The starting design is an antibody Fv of 225 residues, directed at a DUF2249 domain-containing protein from an Ignavibacteriota bacterium. All structures are models, and the effects on binding are predictions drawn from those models, not measurements.

Target sequence: MAINKITFDHRLNQGDYEAEKIFNTYKKINEGDEIALLTKSDPKKLYYKLFSKTRGSFHWVPLKEGPNEWKVIIEKSLTI

Starting design: VH: EVQLVESGGGLVQPGGSLRLSCAASGFTISDYRMTWVRQAPGKGLEWVSVIFVSGSTNYADSVKGRFTISRHNSKNTLFLQMNSLRAEDTAVYYCARLIYGRGMDVWGQGTTVTVSS VL: DIQMTQSPSSLSASVGDRVTITCRASQSIDIFLNWYQQKPGKAPKLLIFAASYLHTGAPSRFSGSGSGTDFTLTISSLQPEDFATYYCQQDLSPPPWTFGQGTKLEIK

Predicted complex (target, then binder):
């Protein structure tokens, strides 16, 4: 089964409504699928929102860690 | 079992060098931020350095230009190259796995560095 | 650098006591604060992350609260194994990530 990768580019967007979009996408993807997140600032608040909604059942892989560009891969996992 | 084991500590004269190693088992170090934290005798904890998943690095001001953090992914091992050592670098050095947003969840047992004439 | 100040520096308490340790940041760190326990001769152990989340395997008698600059670690009923030194640590990006000076909890 091919691994799907879905990208959310938040470098031009603002606001917390994107957390709901990311969570809704996370619910739909399969184990091992990836979400790529691009932001201008540290997405740590989004991490905690996802953590609380999934009980930490995802893997968070930072690829760029600032200061002005953040890139994170969120992998879906059924085991914590 | 997730485990970190430090080695390479010892006695060294001021101006000398040491290389610390931190062998990881039960997880792949390149998937996590890895960090060094030190503790001088009778003192508190001091963050020293981090290597991010991307491979970029950062250092405490007290060690910048003297210490280099690195990793060898095929050996699953973290390193701290310490040059131009000073008496104030005397400490127990811990390596730790840093989980984004969740703190340092796995620590090694520490290795002791003593910088003395 | 963000300075972290713990209070008290040391504390004597009896088994069964409710214990509160505080940590103040020199500027807002939102909820980006962790608590660690360290026993003599041992490495620190993570207890609490993000101000209030209990780390897996930490005893439920530990709880954390706070946001911004003022944070609290509470032990609801002190046990003999809780006598240790406790450190808060901020992890707001970017580094440096700083620890408080520690609070030593001793048996009375």
């Amino acid at each position: 089964m091919a691994i799907n990768k879905i990208t959310f580019d938040h470098r031009l967007n603002q606001g917390d409504y994107e957390a709901e979009k990311i969570f809704n996408t996370y619910k739909k993807i399969n184990e091992g699928d990836e979400i790529a997140l691009l932001t201008k600032s540290d997405p740590k608040k989004l991490y905690y929102k996802l953590f609380s909604k999934t009980r930490g059942s995802f893997h968070w892989v930072p690829l760029k860690e600032g200061p002005n560009e953040w890139k994170v891969i969120i992998e879906k996992s059924l085991t914590i | 079992e997730v485990q970190l084991v430090e080695s390479g500590g010892g006695l060294v004269q001021p101006g000398g060098s040491l290389r610390l190693s931190c062998a990881a088992s039960g997880f792949t170090i390149s998937d996590y931020r890895m960090t060094w934290v030190r503790q001088a005798p009778g003192k508190g904890l001091e963050w020293v350095s981090v290597i991010f998943v991307s491979g970029s690095t950062n250092y405490a001001d007290s060690v910048k230009g003297r210490f280099t953090i690195s990793r060898h992914n095929s050996k699953n091992t973290l390193f701290l190259q310490m040059n131009s050592l000073r008496a104030e670098d005397t400490a127990v050095y811990y390596c730790a796995r840093l989980i984004y947003g969740r703190g340092m969840d796995v620590w090694g047992q520490g290795t002791t560095v003593t910088v003395s004439s | 650098d963000i300075q972290m100040t713990q209070s008290p520096s040391s504390l004597s308490a009896s088994v069964g006591d409710r214990v509160t340790i505080t940590c103040r940041a020199s500027q807002s760190i939102d909820i980006f604060l962790n608590w660690y326990q360290q026993k003599p001769g041992k490495a620190p152990k993570l207890l609490i992350f993000a101000a209030s989340y209990l780390h897996t395997g930490a005893p439920s008698r530990f709880s954390g609260s706070g946001s911004g600059t003022d944070f609290t670690l509470t032990i609801s009923s002190l046990q003999p194994e809780d006598f240790a030194t406790y450190y808060c640590q901020q992890d707001l990006s970017p580094p440096p990530w700083t620890f408080g000076q520690g609070t030593k909890l001793e048996i009375k």

Numbering is sequential along each chain, and binder residues are marked heavy or light. The Fv sits across a target helix bearing K44, Y47, Y48 and F51 and the neighbouring strand from W60 to E65. Heavy Y100, G101 and R102 in CDR-H3 occupy the centre. Heavy R33, F52 and V53 meet the strand, while the light chain covers the helix. Each variant is compared with the parent sequence, the best design up to that point.

The first variant is heavy R102Q, at an arginine that lies against target Y47 and F51. The swap is predicted to be strongly beneficial for binding, and it is carried forward. The glutamine gives up F51 but hydrogen-bonds to Y47. A shorter, neutral polar side chain probably suits this aromatic patch, and it removes positive charge near a lysine-bearing helix.

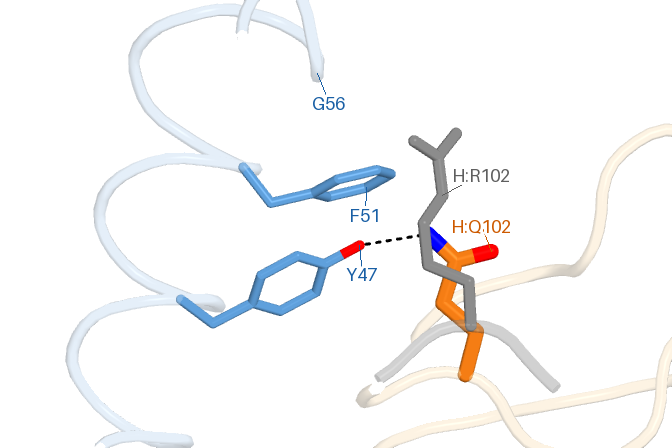
Heavy R102Q beside target Y47 and F51, with the old side chain in gray, the new one in orange and target residues in blue. Throughout, dashed lines are the polar contacts of just the one model drawn; the discussion ignores those that don't recur across predictions.

Light F32Q replaces a CDR-L1 ring that touches target K44, K45 and Y48. This variant is predicted to bind less well, and the parent sequence stands. The glutamine touches and hydrogen-bonds to K44 but reaches neither K45 nor Y48. In this background, the polar bond apparently does not repay the lost aromatic surface.

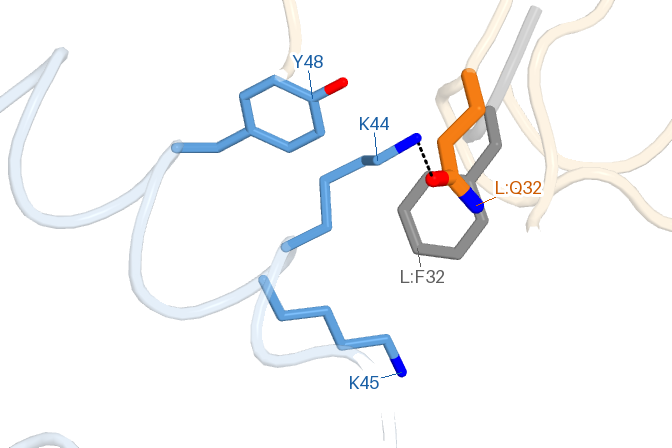
Light F32Q with target K44, K45 and Y48.

In heavy T28D/D31R/S54D, only S54 has a steady contact beforehand, a backbone hydrogen bond to target E65. With these swaps, predicted affinity increases, and the variant becomes the parent sequence. Heavy R31 rests on target V61 and forms a salt bridge with E75, D54 grazes L63 and K64, and D28 makes no steady contact. Heavy V53 and Y100 gain contacts with target L63 and P62, respectively, although V53 loses its backbone bond to E65. The new charge pair is a plausible contributor, but no swap is isolated.

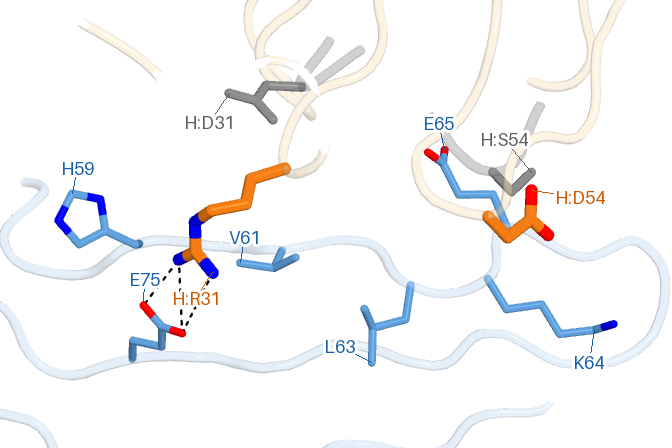
Heavy D31R/S54D with target V61, L63, K64, E65 and E75.

Heavy Y100W is next combined with light D30I/D91N. Heavy Y100 hydrogen-bonds to target D42 and the K44 backbone, bonds to Y47 through its own backbone, and nestles among K44, Y47, W60 and P62. Light D91 pairs with target K44, while light D30 now has no steady partner. The result is a much looser predicted binder and is discarded. The model cannot place it reliably, so its contacts are unknown. Losing both the tyrosine hydroxyl and the charge facing K44 may be responsible.

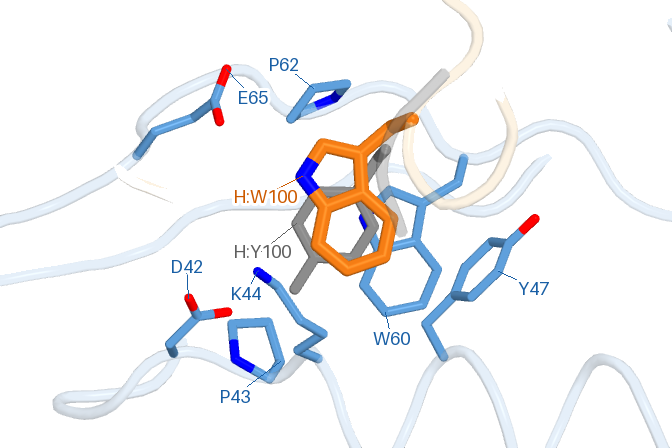
Heavy Y100W with target D42, K44, Y47, W60 and P62.

Heavy G101R adds a long side chain where the glycine backbone hydrogen-bonds to target Y48. The modelled effect on binding is strongly detrimental, and the swap is dropped. The arginine forms a salt bridge with target D42 and leans on Y47 and Y48, but the backbone bond disappears. So do the contact of heavy Y100 with target P62 and the salt bridge from light D91 to target K44. The side chain probably disturbs the close fit of the loop.

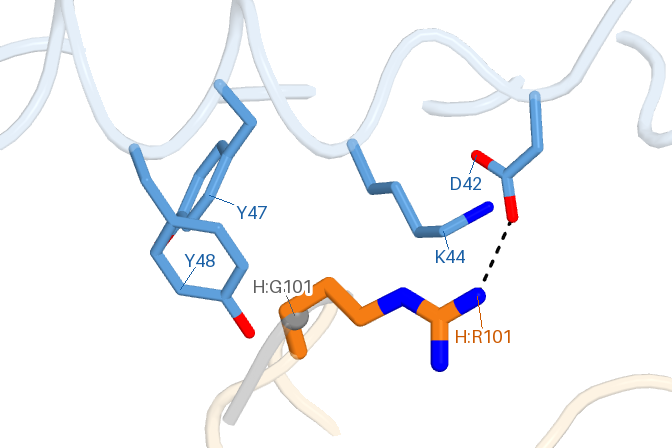
Heavy G101R with target D42, K44, Y47 and Y48.

Heavy F52W/V53I/G101A enlarges that glycine and two CDR-H2 residues, F52 against target E65 and V53 against P62 and L63. This variant is expected to bind far worse, leaving the parent sequence unchanged. Heavy W52 spreads over target E65, G66 and P67, I53 shifts to E65, and A101 keeps the backbone bond while touching K44, Y47 and Y48. However, heavy R31 loses its salt bridge, and heavy Y100 loses its hold on target P62 and its backbone bond to Y47. The combined bulk seems to displace existing contacts.

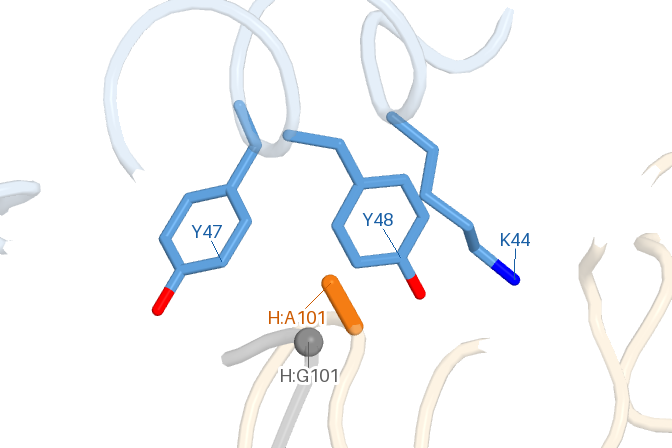
Heavy G101A with target K44, Y47 and Y48.

Heavy Y100F/G101A with light D30G alters both CDR-H3 residues that bond to target D42, K44, Y47 and Y48, plus an aspartate with no steady contact. Predicted affinity falls sharply, and the swaps are not kept. No dependable binding mode emerges. Phenylalanine lacks the hydroxyl for tyrosine's side-chain hydrogen bonds, and alanine may crowd the helix, but these effects cannot be separated.

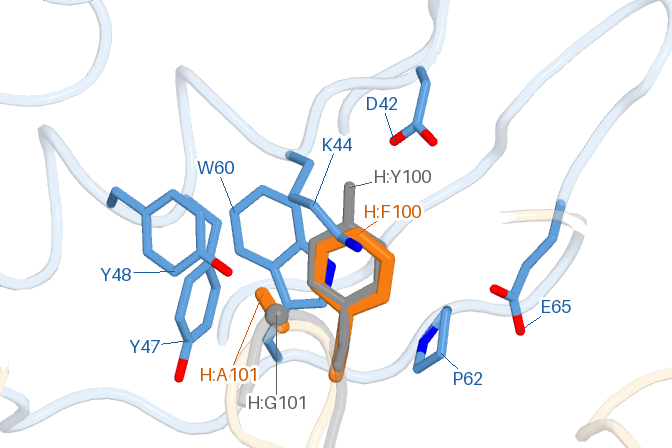
Heavy Y100F/G101A with target D42, K44, Y47, Y48 and W60.

Light L92E puts a charge at a CDR-L3 position that has no steady target contact. The result is predicted to bind about as tightly as the parent sequence, which is retained. The glutamate also finds no partner, which likely explains its lack of effect.

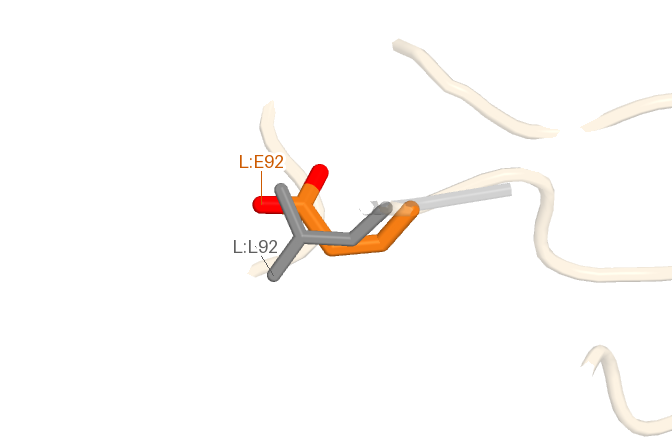
Light L92E, with no target residue close enough to be drawn.

Heavy G101I introduces a branched hydrophobic side chain at the glycine bonded to target Y48. For predicted binding, the swap is highly detrimental, and it is rejected. Isoleucine touches target K44, Y47 and Y48, yet the backbone bond is lost, along with the same neighbouring contacts as with arginine. Since charged and nonpolar side chains do similar damage, limited space is the likely cause.

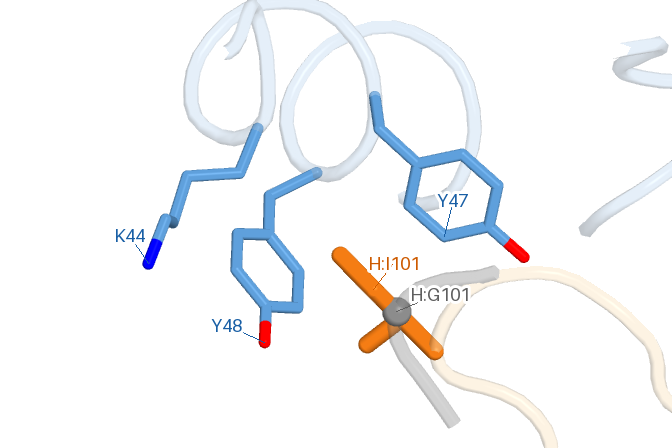
Heavy G101I with target K44, Y47 and Y48.

Heavy R33V/Y100F/G101N changes the arginine that forms a salt bridge with target E65, together with the tyrosine and glycine bonded around the helix. The variant is predicted to bind far more weakly and is set aside. Its position on the target is unresolved. Removing polar anchors at both the strand and the helix could account for this, as could filling the glycine site.

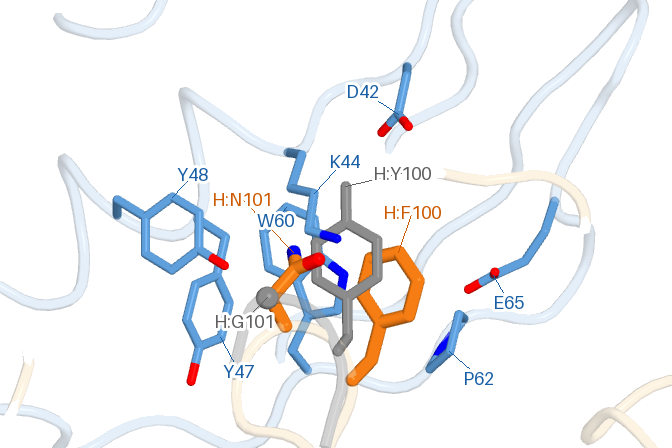
Heavy Y100F/G101N with target D42, K44, Y47, Y48 and E65.

Light A50M lengthens a small CDR-L2 residue that sits against target Y48. Affinity is expected to decrease, so the alanine stays. Methionine reaches target Y47 and F51 instead, while light F32 loses its contact with Y48 and heavy G101 loses its backbone bond. The longer side chain probably disrupts the fit around that target tyrosine.

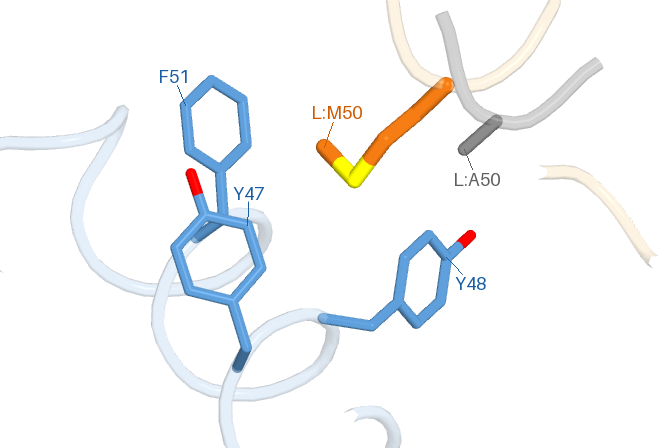
Light A50M with target Y47, Y48 and F51.

Heavy I99S/G101R is evaluated with light F49M. Heavy I99 only brushes target Y47, heavy G101 bonds to Y48, and the framework residue light F49 lies against Y48 and F51. The resulting binder is predicted to be much looser and is not adopted. The model settles on no clear arrangement. G101R is damaging alone and may suffice to explain this, so little can be inferred about the other swaps.

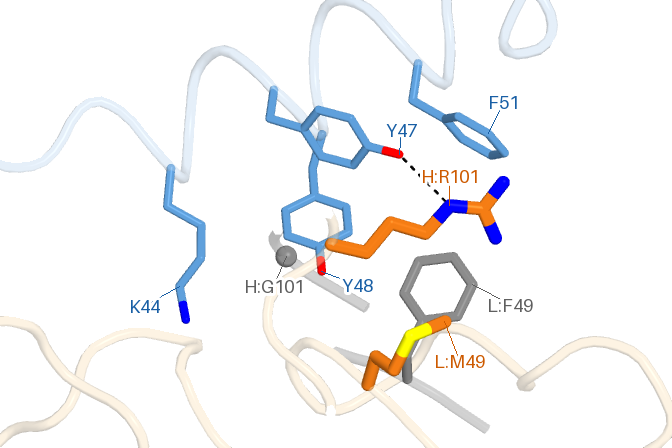
Heavy G101R and light F49M with target K44, Y47, Y48 and F51.

Heavy R31L/F52V with light D30K replaces the arginine engaging target V61 and E75, the ring against E65, and an aspartate without a steady partner. The combination is computed to be severely detrimental to binding and is dropped. No trustworthy placement is obtained. Plausibly, the heavy swaps weaken the grip on the strands while the new lysine adds positive charge near target K45.

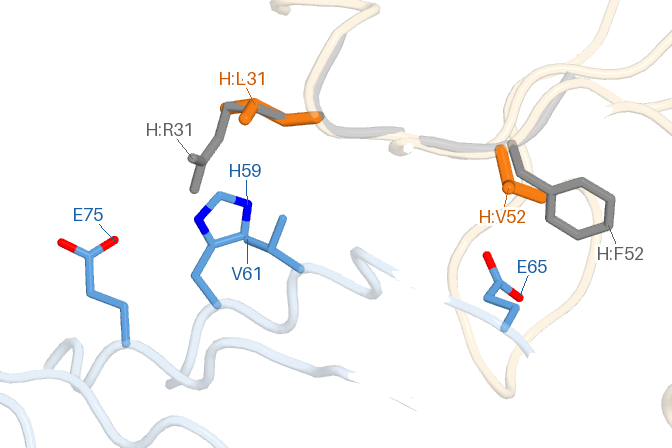
Heavy R31L/F52V with target V61, E65 and E75.

Heavy Y32Q is combined with light F32Q/L92Y. Of the original residues, only light F32 has steady contacts, now with target K44 and Y48. This variant is predicted to bind better and becomes the parent sequence. Light Q32 touches only target K44, and the other two new residues make no steady contact. Light F49 loses target Y48, and light D91 loses its salt bridge to K44. The contacts do not explain the gain. Light F32Q alone was unfavorable in an earlier parent, so its effect may depend on context, or the other swaps may outweigh it.

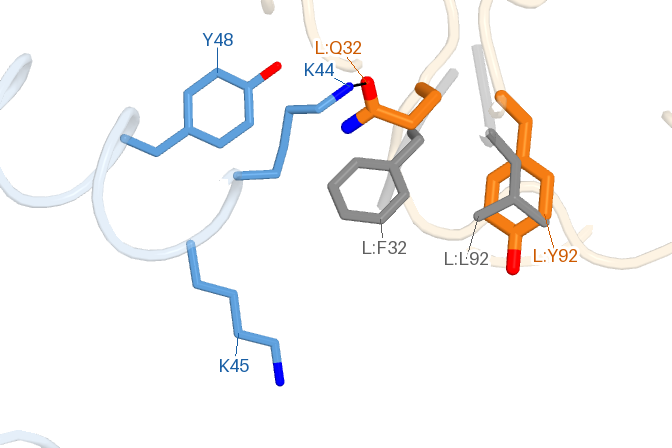
Light F32Q/L92Y with target K44, K45 and Y48.

Heavy I99V/Y100W/G101F rewrites the CDR-H3 stretch in which I99 skims target Y47, Y100 bonds to D42, K44 and Y47, and G101 bonds to Y48. Modelled affinity drops steeply, and the parent sequence stands. Heavy V99 makes no steady contact. W100 touches target Y47, W60 and E65 and keeps its backbone bond, but loses the bonds to D42 and K44. F101 meets K44, Y47 and Y48 without the backbone bond, and light A50 and Y53 lose contact with target Y48. Larger rings apparently cannot replace the polar bonds and close fit.

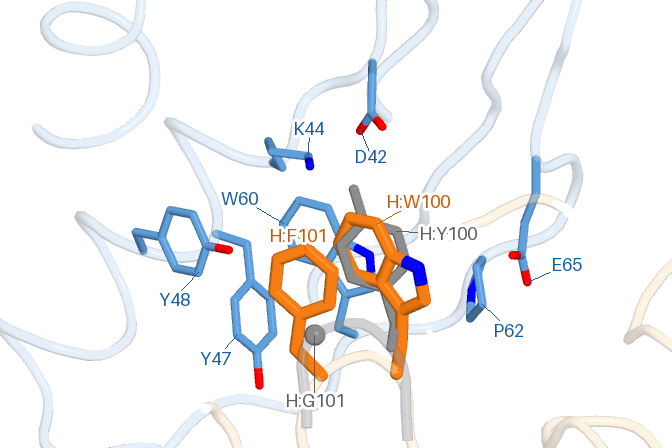
Heavy Y100W/G101F with target D42, K44, Y47, Y48, W60 and E65.

Heavy R31W/F52I with light I31L changes residues that touch target V61 and E75, E65, and Y48, respectively. The result is a looser predicted binder and is not retained. Heavy W31 covers target V61 and L63 but cannot form the E75 salt bridge, heavy I52 still meets E65, and light L31 no longer holds Y48. The lost charge pair and thinner coverage of Y48 may both contribute.

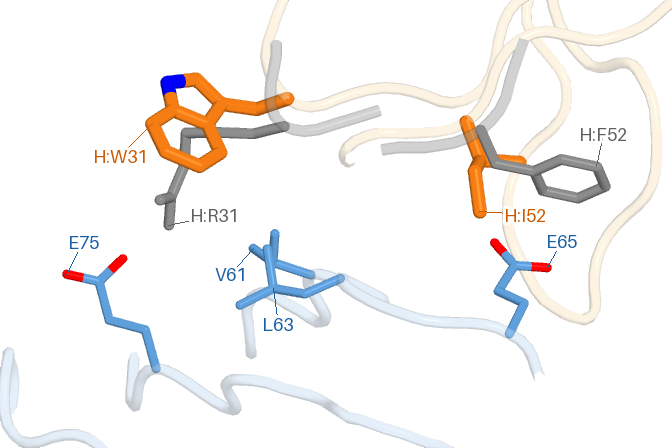
Heavy R31W/F52I with target V61, L63, E65 and E75.

The best design overall carries heavy T28D/D31R/Y32Q/S54D/R102Q and light F32Q/L92Y. It is predicted to bind far better than the starting design, with moderate confidence in the modelled interface.

Final design: VH: EVQLVESGGGLVQPGGSLRLSCAASGFDISRQRMTWVRQAPGKGLEWVSVIFVDGSTNYADSVKGRFTISRHNSKNTLFLQMNSLRAEDTAVYYCARLIYGQGMDVWGQGTTVTVSS VL: DIQMTQSPSSLSASVGDRVTITCRASQSIDIQLNWYQQKPGKAPKLLIFAASYLHTGAPSRFSGSGSGTDFTLTISSLQPEDFATYYCQQDYSPPPWTFGQGTKLEIK

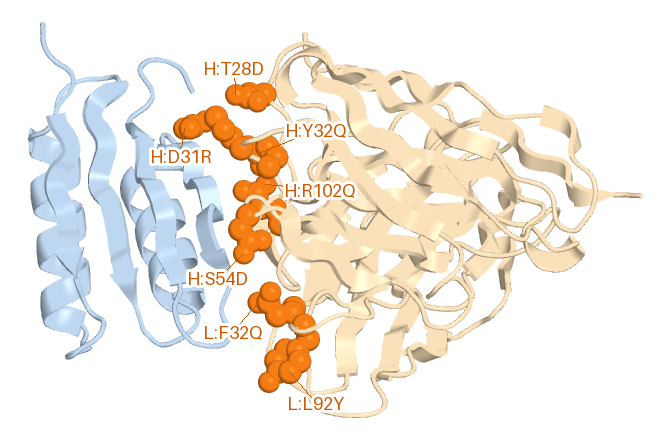
The final complex, with the target in pale blue, the binder in pale orange and side chains that differ from the start as orange spheres.

Against this target, the predictions favor a closely fitted CDR-H3. Heavy 100 suits a tyrosine that bonds to target D42 and K44 while lying among Y47, W60 and P62, although it was never changed alone. Heavy 101 favors glycine, with its backbone bonded to target Y48, and heavy 102 favors neutral glutamine over arginine beside Y47. On the strands, the favored designs pair heavy R31 and R33 with target E75 and E65, supported by heavy F52 and V53. Light I31, F49, A50 and Y53 supply hydrophobic cover for target Y48 and F51. The predictions argue against side chains at heavy 101, extra bulk at light 50, and combinations that remove the heavy Y100 hydroxyl or the heavy-chain salt bridges, even when they add contacts elsewhere.